# Tuning a nanobody against a nucleotide kinase

The target is a nucleotide kinase: MTDLVNHPQHYAEHYDHEVIELTQHLSFCLGNAVKYILRAPFKGTELLDLQKAEWYVRRMVDEFSADECRAQVIARRGNFSSILCSFRNALVTELVLACGRGDKTSLNAVLSDLRENINRRK

The starting nanobody, numbered sequentially, is: QVQLAESGGGLVQPGGSLRLSCSASGGNVDRFMMGWYRQAPGKQRELVASILSPYIQFTNYADSVKGRFTISRDNVEKRVYLEMNNLKPEDTAVYYCNAVRLNEEYWGQGTQVTVSS

Modelled complex:
Amino acid sequence: MTDLVNHPQHYAEHYDHEVIELTQHLSFCLGNAVKYILRAPFKGTELLDLQKAEWYVRRMVDEFSADECRAQVIARRGNFSSILCSFRNALVTELVLACGRGDKTSLNAVLSDLRENINRRK
Amino acid sequence: QVQLAESGGGLVQPGGSLRLSCSASGGNVDRFMMGWYRQAPGKQRELVASILSPYIQFTNYADSVKGRFTISRDNVEKRVYLEMNNLKPEDTAVYYCNAVRLNEEYWGQGTQVTVSS
């Protein structure tokens, strides 16, 4: 029986890990962007979820320094890369790495890719 | 439609080396995360290695292959490679190339690697 409080059903059937296992290591803007990207294919509100993710990514692009982007990745355990890859999502992987490395150029490329995905769905 | 084709499998003695190649056609895979998976008889398909798009350097390996296998990507030729060194009998499996993006996923047909005396 799925425990909707501890294991929200719309994530458990599609990923090997709970989304919280990844986002607990991310700060507010990055964590929300990742959350919305990962739930978009399965929630029935895909366009809206991607638009919410885009808002958070754009905020980091426009308002955050490289150091502030790095701060979005708070702590890492030894299995962080494994958990990140388990979601099988190139965009999420690029986003988390771009932020964690303070790589504003890659972060802009992620924003462009996300916008392209949004535009294909309108 | 992206199509993936693996090559380079074969029979090799323990301690030997092989290089697997995966070519992509029918679409652009530049923004895809590419990977190698393997499946031995009676076992579930498992991740061997993955490599991110050409724009961000990132690789991930299964613990069982770290230090022996190397994944790499050629962005000009649109190929992904798996260099397999110090091969062991437990590496015997069908190896599959995989490409993933947001909600797109593609698999190759697989190439057999057999490590036996």

Every structure and outcome here is a computed prediction, and none has been confirmed by experiment.

## CDR3 and its neighbouring loops

Round 1 makes I56V and L102H. In CDR2, binder I56 rests against target E94, L97 and S106; in CDR3, L102 touches target N117. What is the net effect on binding?

Prediction: a net gain, and this becomes the working design. V56 keeps E94 and L97. H102 settles among target I37, P41, L50 and L91 and hydrogen-bonds to E46 and N89. A ring with polar nitrogens plausibly suits this partly greasy, partly polar site, though the two mutations are not separated.

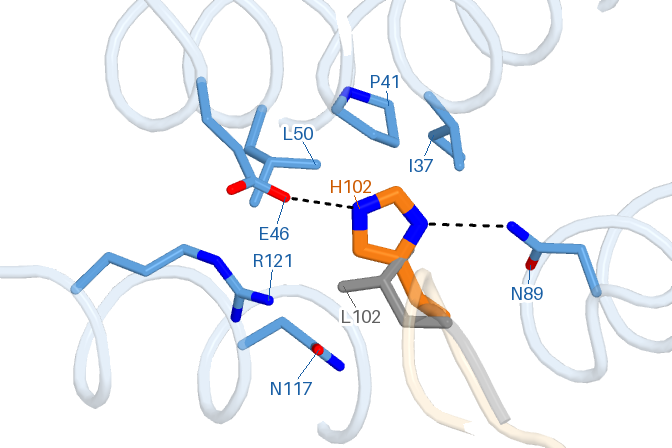
L102H near target I37, P41, E46 and N89, with the old side chain gray, the new one orange and target residues blue. Throughout, dashed lines are the polar contacts of just the one model drawn; the description keeps to bonds found in a majority of the models.

Round 2 makes R31Y, S53D and R101S. In CDR1, binder R31 touches target D113 and hydrogen-bonds to the A109 backbone, while S53 in CDR2 hydrogen-bonds to target E94. Binder R101 in CDR3 forms salt bridges with target D113 and E116 and a backbone bond with A90, but lies near the like-charged R120. How does recognition change?

Prediction: it worsens sharply, and the variant is dropped. The binder cannot be placed reliably. Removing two positive charges and adding a negative one probably suits this acidic surface poorly.

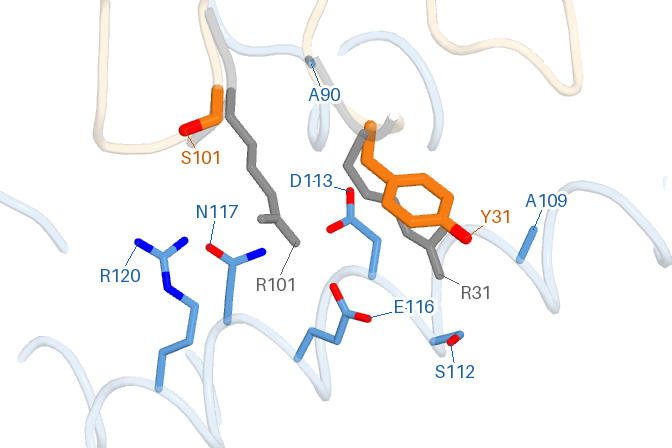
R31Y and R101S laid onto the earlier pose, near target A109, D113, E116 and R120.

Round 3 makes R31K and S53E, replacing the binder's partners for target A109, D113 and E94. In short, what is the expected effect?

Prediction: binding is greatly diminished, so neither mutation stays. K31 forms salt bridges with target D113 and E116, but E53 finds no stable partner, and binder Y37 loses its hydrogen bond to target R88. Repulsion between E53 and target E94 is a likely contributor.

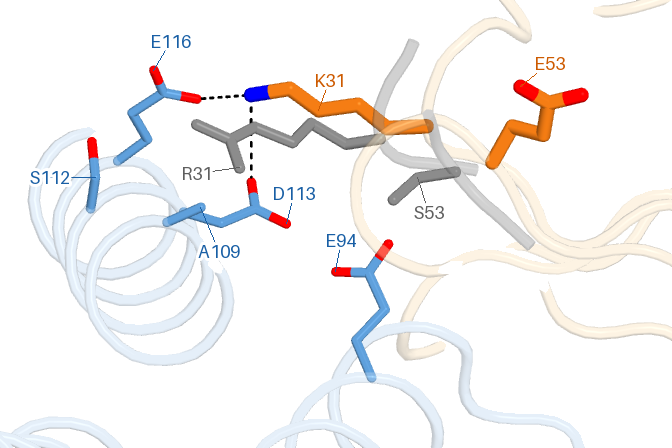
R31K and S53E near target E94, D113 and E116.

## CDR2 and the surrounding contacts

Round 4 makes Y55F and F58V in CDR2. Binder Y55 touches target A109 and has a backbone hydrogen bond with S106; F58 covers target C85, T93 and L97. Is binding up, down or flat?

Prediction: far down, and the working design stands. No dependable complex emerges. Valine may be too small to cover the patch beneath F58, although the missing tyrosine hydroxyl could also matter.

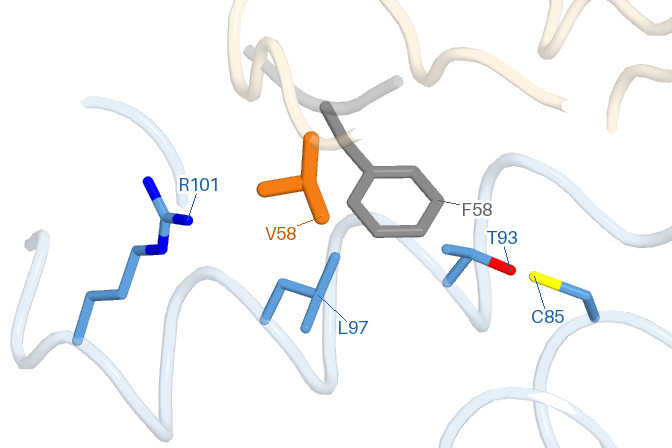
F58V near target C85, T93 and L97.

Round 5 makes Q57Y in CDR2 and N103W in CDR3. Binder Q57 has a backbone hydrogen bond with target R101, and N103 touches target P41. Does this weaken or strengthen binding?

Prediction: it weakens it greatly, and both are discarded. Y57 keeps the backbone bond, and W103 reaches target I37, P41 and N89. However, binder H102 loses I37 and P41, and binder R101 loses its bond to target A90. The bulky tryptophan seems to take space at its neighbour's expense.

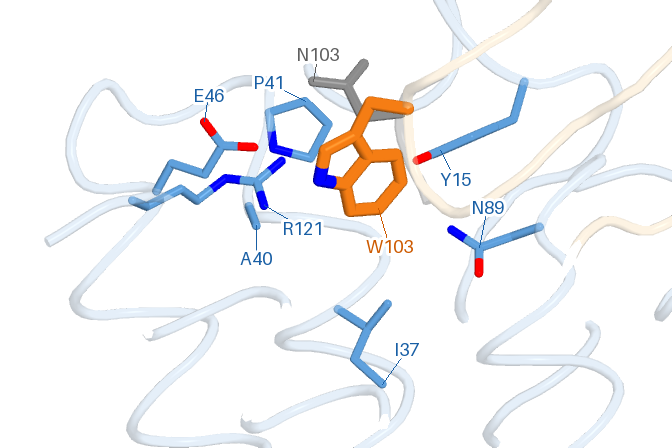
N103W near target I37, P41 and N89.

Round 6 makes R31K and S53D, again where the binder meets target A109, D113 and E94. What is the net effect?

Prediction: a net loss, so the pair is not kept. K31 again pairs with target D113 and E116, while D53 lacks a lasting contact and binder Y37 lets go of target R88. Only position 53 differs from round 3, so aspartate costs less than glutamate here, perhaps because the shorter acid stays farther from the target's negative charges.

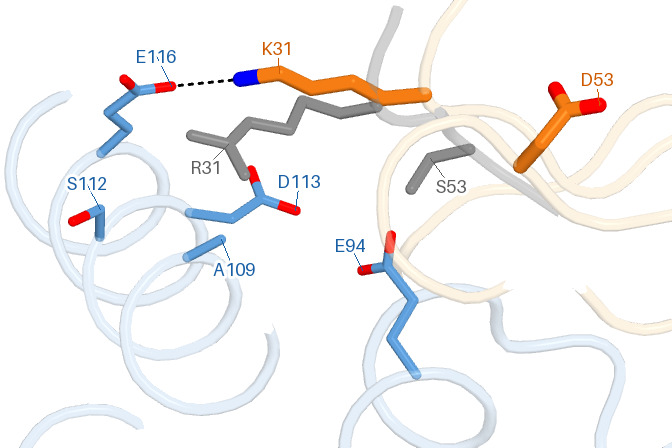
R31K and S53D near target E94, D113 and E116.

Round 7 makes Y55L in CDR2 and V100D in CDR3. Binder Y55 meets target S106 and A109, and V100 leans on target R88. How does recognition respond?

Prediction: it becomes much worse, and the working design is unchanged. The binder's position is uncertain. An acid near arginine looks attractive, but valine may serve as a nonpolar support that aspartate cannot replace. Losing the ring at 55 is another possible cause.

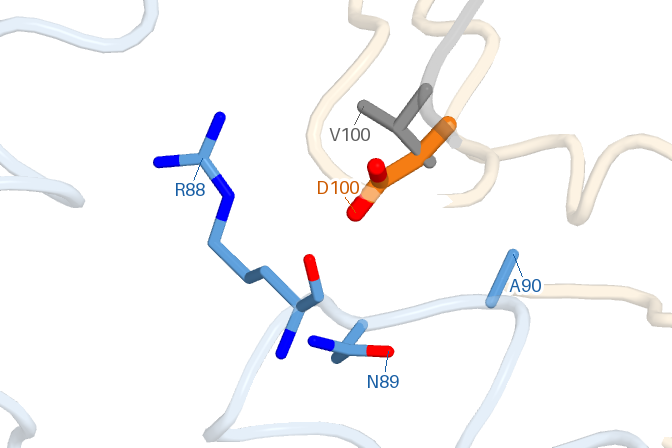
V100D near target R88, N89 and A90.

## Facing the target helix at T93 and E94

Round 8 makes L52E and S53R. Binder L52, in CDR2, lies against target A90, T93 and E94, and S53 hydrogen-bonds to E94. Briefly, what effect is expected?

Prediction: much diminished binding, and the variant is set aside. There is no trustworthy pose. Arginine could complement target E94, but may be too long for the serine's space, while E52 would put an acid beside an acid.

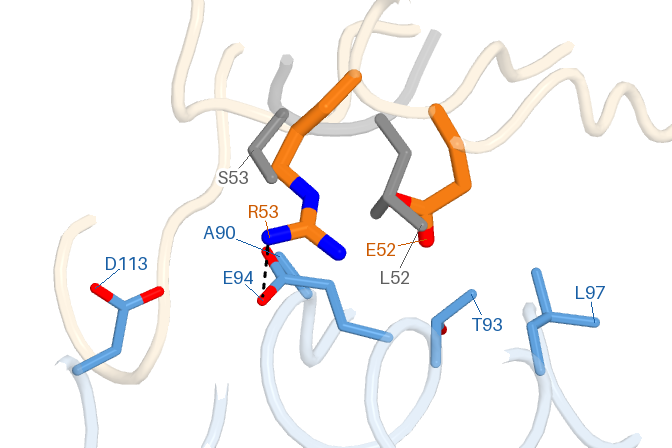
L52E and S53R near target A90, T93 and E94.

Round 9 makes M33Q in CDR1 and L52D. Both original binder residues touch target A90, and L52 also meets T93 and E94. Up, down or flat?

Prediction: steeply down, so neither is retained. The binder finds no convincing placement. Polar groups probably pay a price for shedding water against the small nonpolar A90, and D52 may also repel target E94.

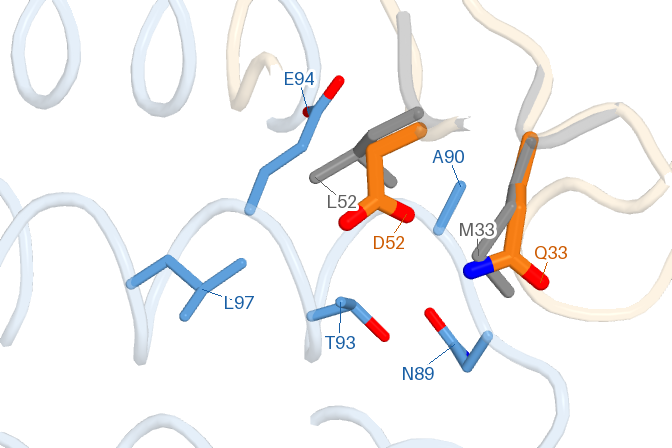
L52D and M33Q laid onto the earlier pose, near target A90, T93 and E94.

Round 10 makes R31H and L52F. Binder R31 contacts target A109 and D113, and L52 contacts target A90, T93 and E94. Does binding weaken or strengthen?

Prediction: it weakens severely, and the pair is dropped. The complex cannot be modelled with confidence. Phenylalanine preserves the hydrophobic character but may not fit leucine's space, and histidine lacks arginine's reach and reliable charge.

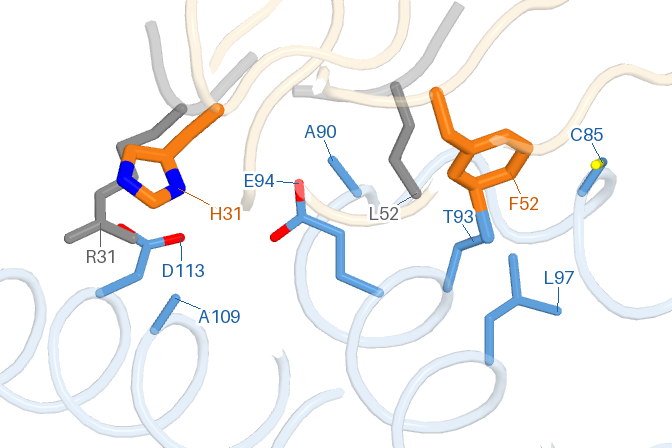
R31H and L52F near target A90, T93, E94 and D113.

Round 11 makes S53F, Y55H and F58R. Binder S53 bonds to target E94, Y55 meets S106 and A109, and F58 covers C85, T93 and L97. What is the net effect on binding?

Prediction: a large net loss, leaving the working design as it was. No reliable arrangement appears. F53 cannot supply serine's hydrogen bond and R58 would bring charge onto a largely nonpolar patch, but the blame cannot be divided among the three.

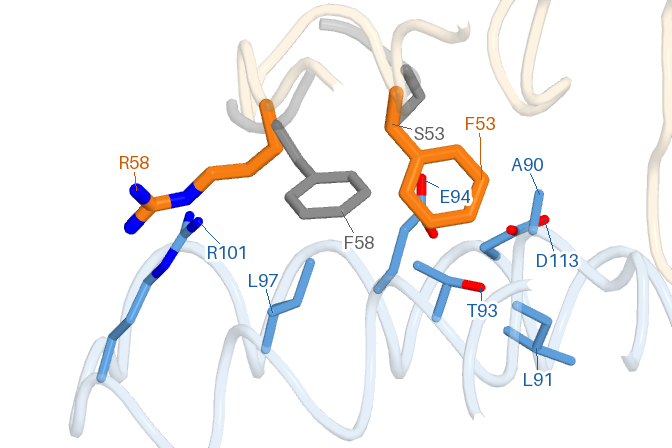
F58R and S53F laid onto the earlier pose, near target T93, E94 and L97.

Round 12 makes R31T and V56R. Binder R31 reaches target A109 and D113, while V56 sits against target E94 and L97. How is recognition altered?

Prediction: it worsens greatly, and neither mutation is kept. The binding position is unresolved. Threonine is probably too short to replace R31, and R56 may crowd target L97 despite the nearby acid.

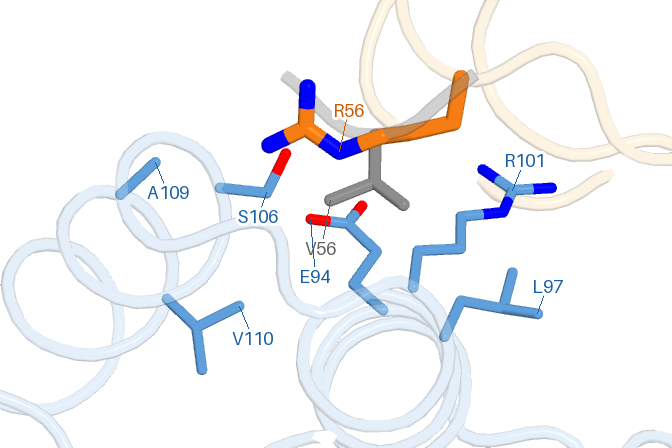
V56R near target E94, L97 and R101.

## Around target C85 and R88

Round 13 makes V29L in CDR1 and E105D in CDR3. Binder V29 has no persistent target contact, and E105 forms a salt bridge with target R88. What should we expect?

Prediction: enhanced binding, and both join the working design. L29 still has no stable contact, and D105 keeps the salt bridge. Binder N98 gains a hydrogen bond to target R88, and H102 adds a contact with target N117. The shorter acid may hold R88 in a better position, though an indirect effect of L29 remains possible.

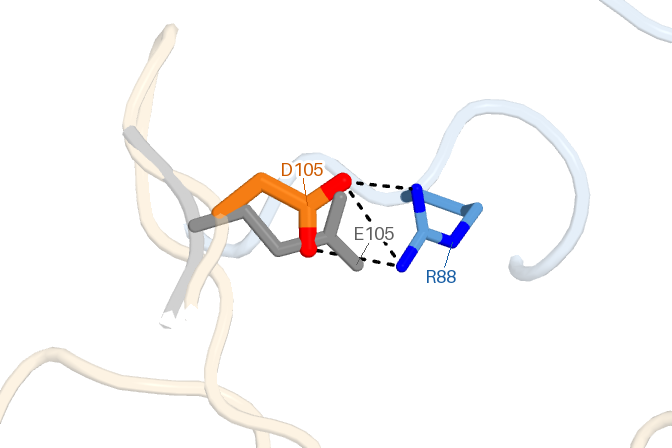
E105D beside target R88.

Round 14 makes S50V and P54A in CDR2 and N103S in CDR3. Binder S50 only grazes target C85, P54 has no regular partner, and N103 touches target P41. Up, down or flat?

Prediction: up, and all three are carried forward. V50 now sits against target C85, S103 hydrogen-bonds to target E46, and A54 remains without a steady contact. Better nonpolar coverage and a small hydrogen-bond donor could each help, but no mutation is tested alone.

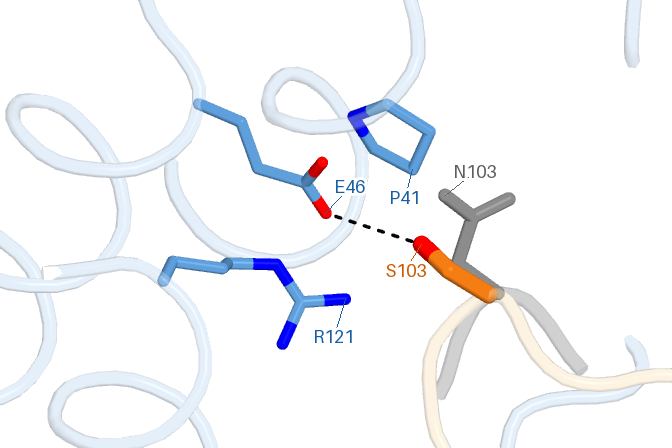
N103S near target P41, E46 and R121.

Round 15 makes V50E and Q57N. Binder V50 touches target C85, and Q57 has its backbone bond with target R101. Does this weaken or strengthen binding?

Prediction: it weakens it sharply, and the variant is discarded. No credible pose results. Burying glutamate against cysteine is probably costly, even with target R88 nearby, though N57 may contribute too.

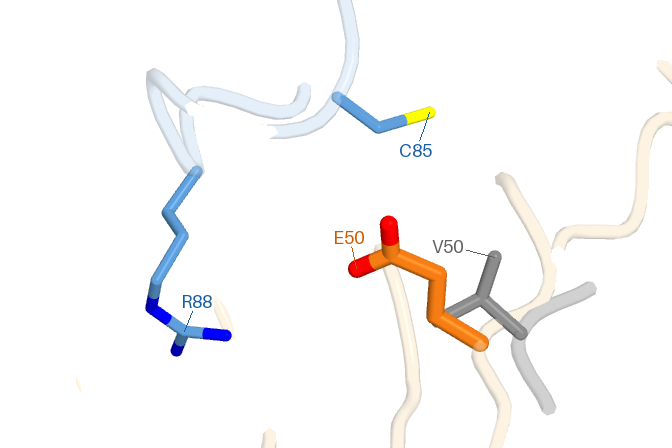
V50E near target C85 and R88.

Round 16 makes L52N and N98Y. Binder L52 lies against target T93 and E94, and N98, in CDR3, hydrogen-bonds to target R88. What is the net effect?

Prediction: a large net loss, so the working design stands. The binder cannot be positioned with any certainty. Asparagine likely fills leucine's space poorly, and tyrosine may crowd the residues around target R88.

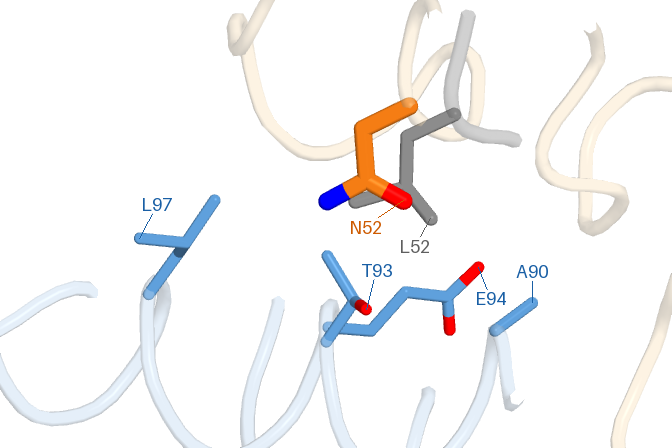
L52N near target A90, T93, E94 and L97.

## What this target wants

The best design comes from round 14 and carries V29L, S50V, P54A, I56V, L102H, N103S and E105D. It has a confidently modelled interface and is predicted to bind far better than the start.

Its sequence is: QVQLAESGGGLVQPGGSLRLSCSASGGNLDRFMMGWYRQAPGKQRELVAVILSAYVQFTNYADSVKGRFTISRDNVEKRVYLEMNNLKPEDTAVYYCNAVRHSEDYWGQGTQVTVSS

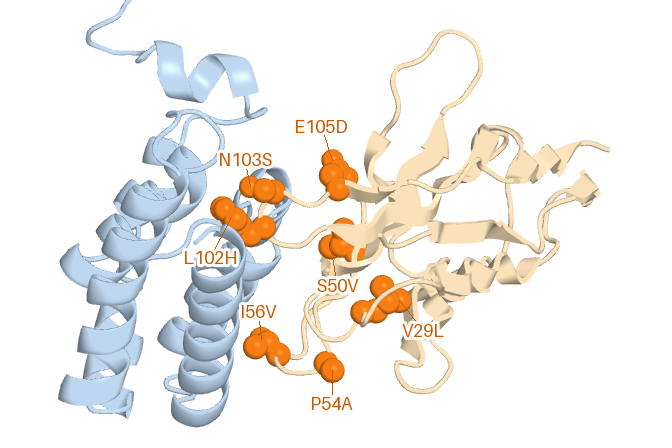
The final complex, with the target pale blue, the binder pale orange and side chains that differ from the start as orange spheres.

The predictions favor nonpolar binder side chains over the target surface formed by C85, A90, T93 and L97: M33, V50, L52, V56 and the aromatic F58. The target's acids are met by a small hydroxyl at binder 53 for E94, and by arginines at binder 31 and 101 around D113 and E116. Target R88 is held by binder Y37, N98, V100 and an acid at 105, while binder E104 pairs with target R120. Near target P41 and E46, the favored pairing is histidine at binder 102 with a small polar neighbour at 103.

The predictions argue against acids at binder 50, 52, 53 and 100, and against bulky replacements at 53, 98 and 103. Every variant replacing binder R31, L52, S53, Y55 or F58 fares worse. Because mutations always come in groups, these preferences are inferences, and they are best supported where the same position is tried repeatedly.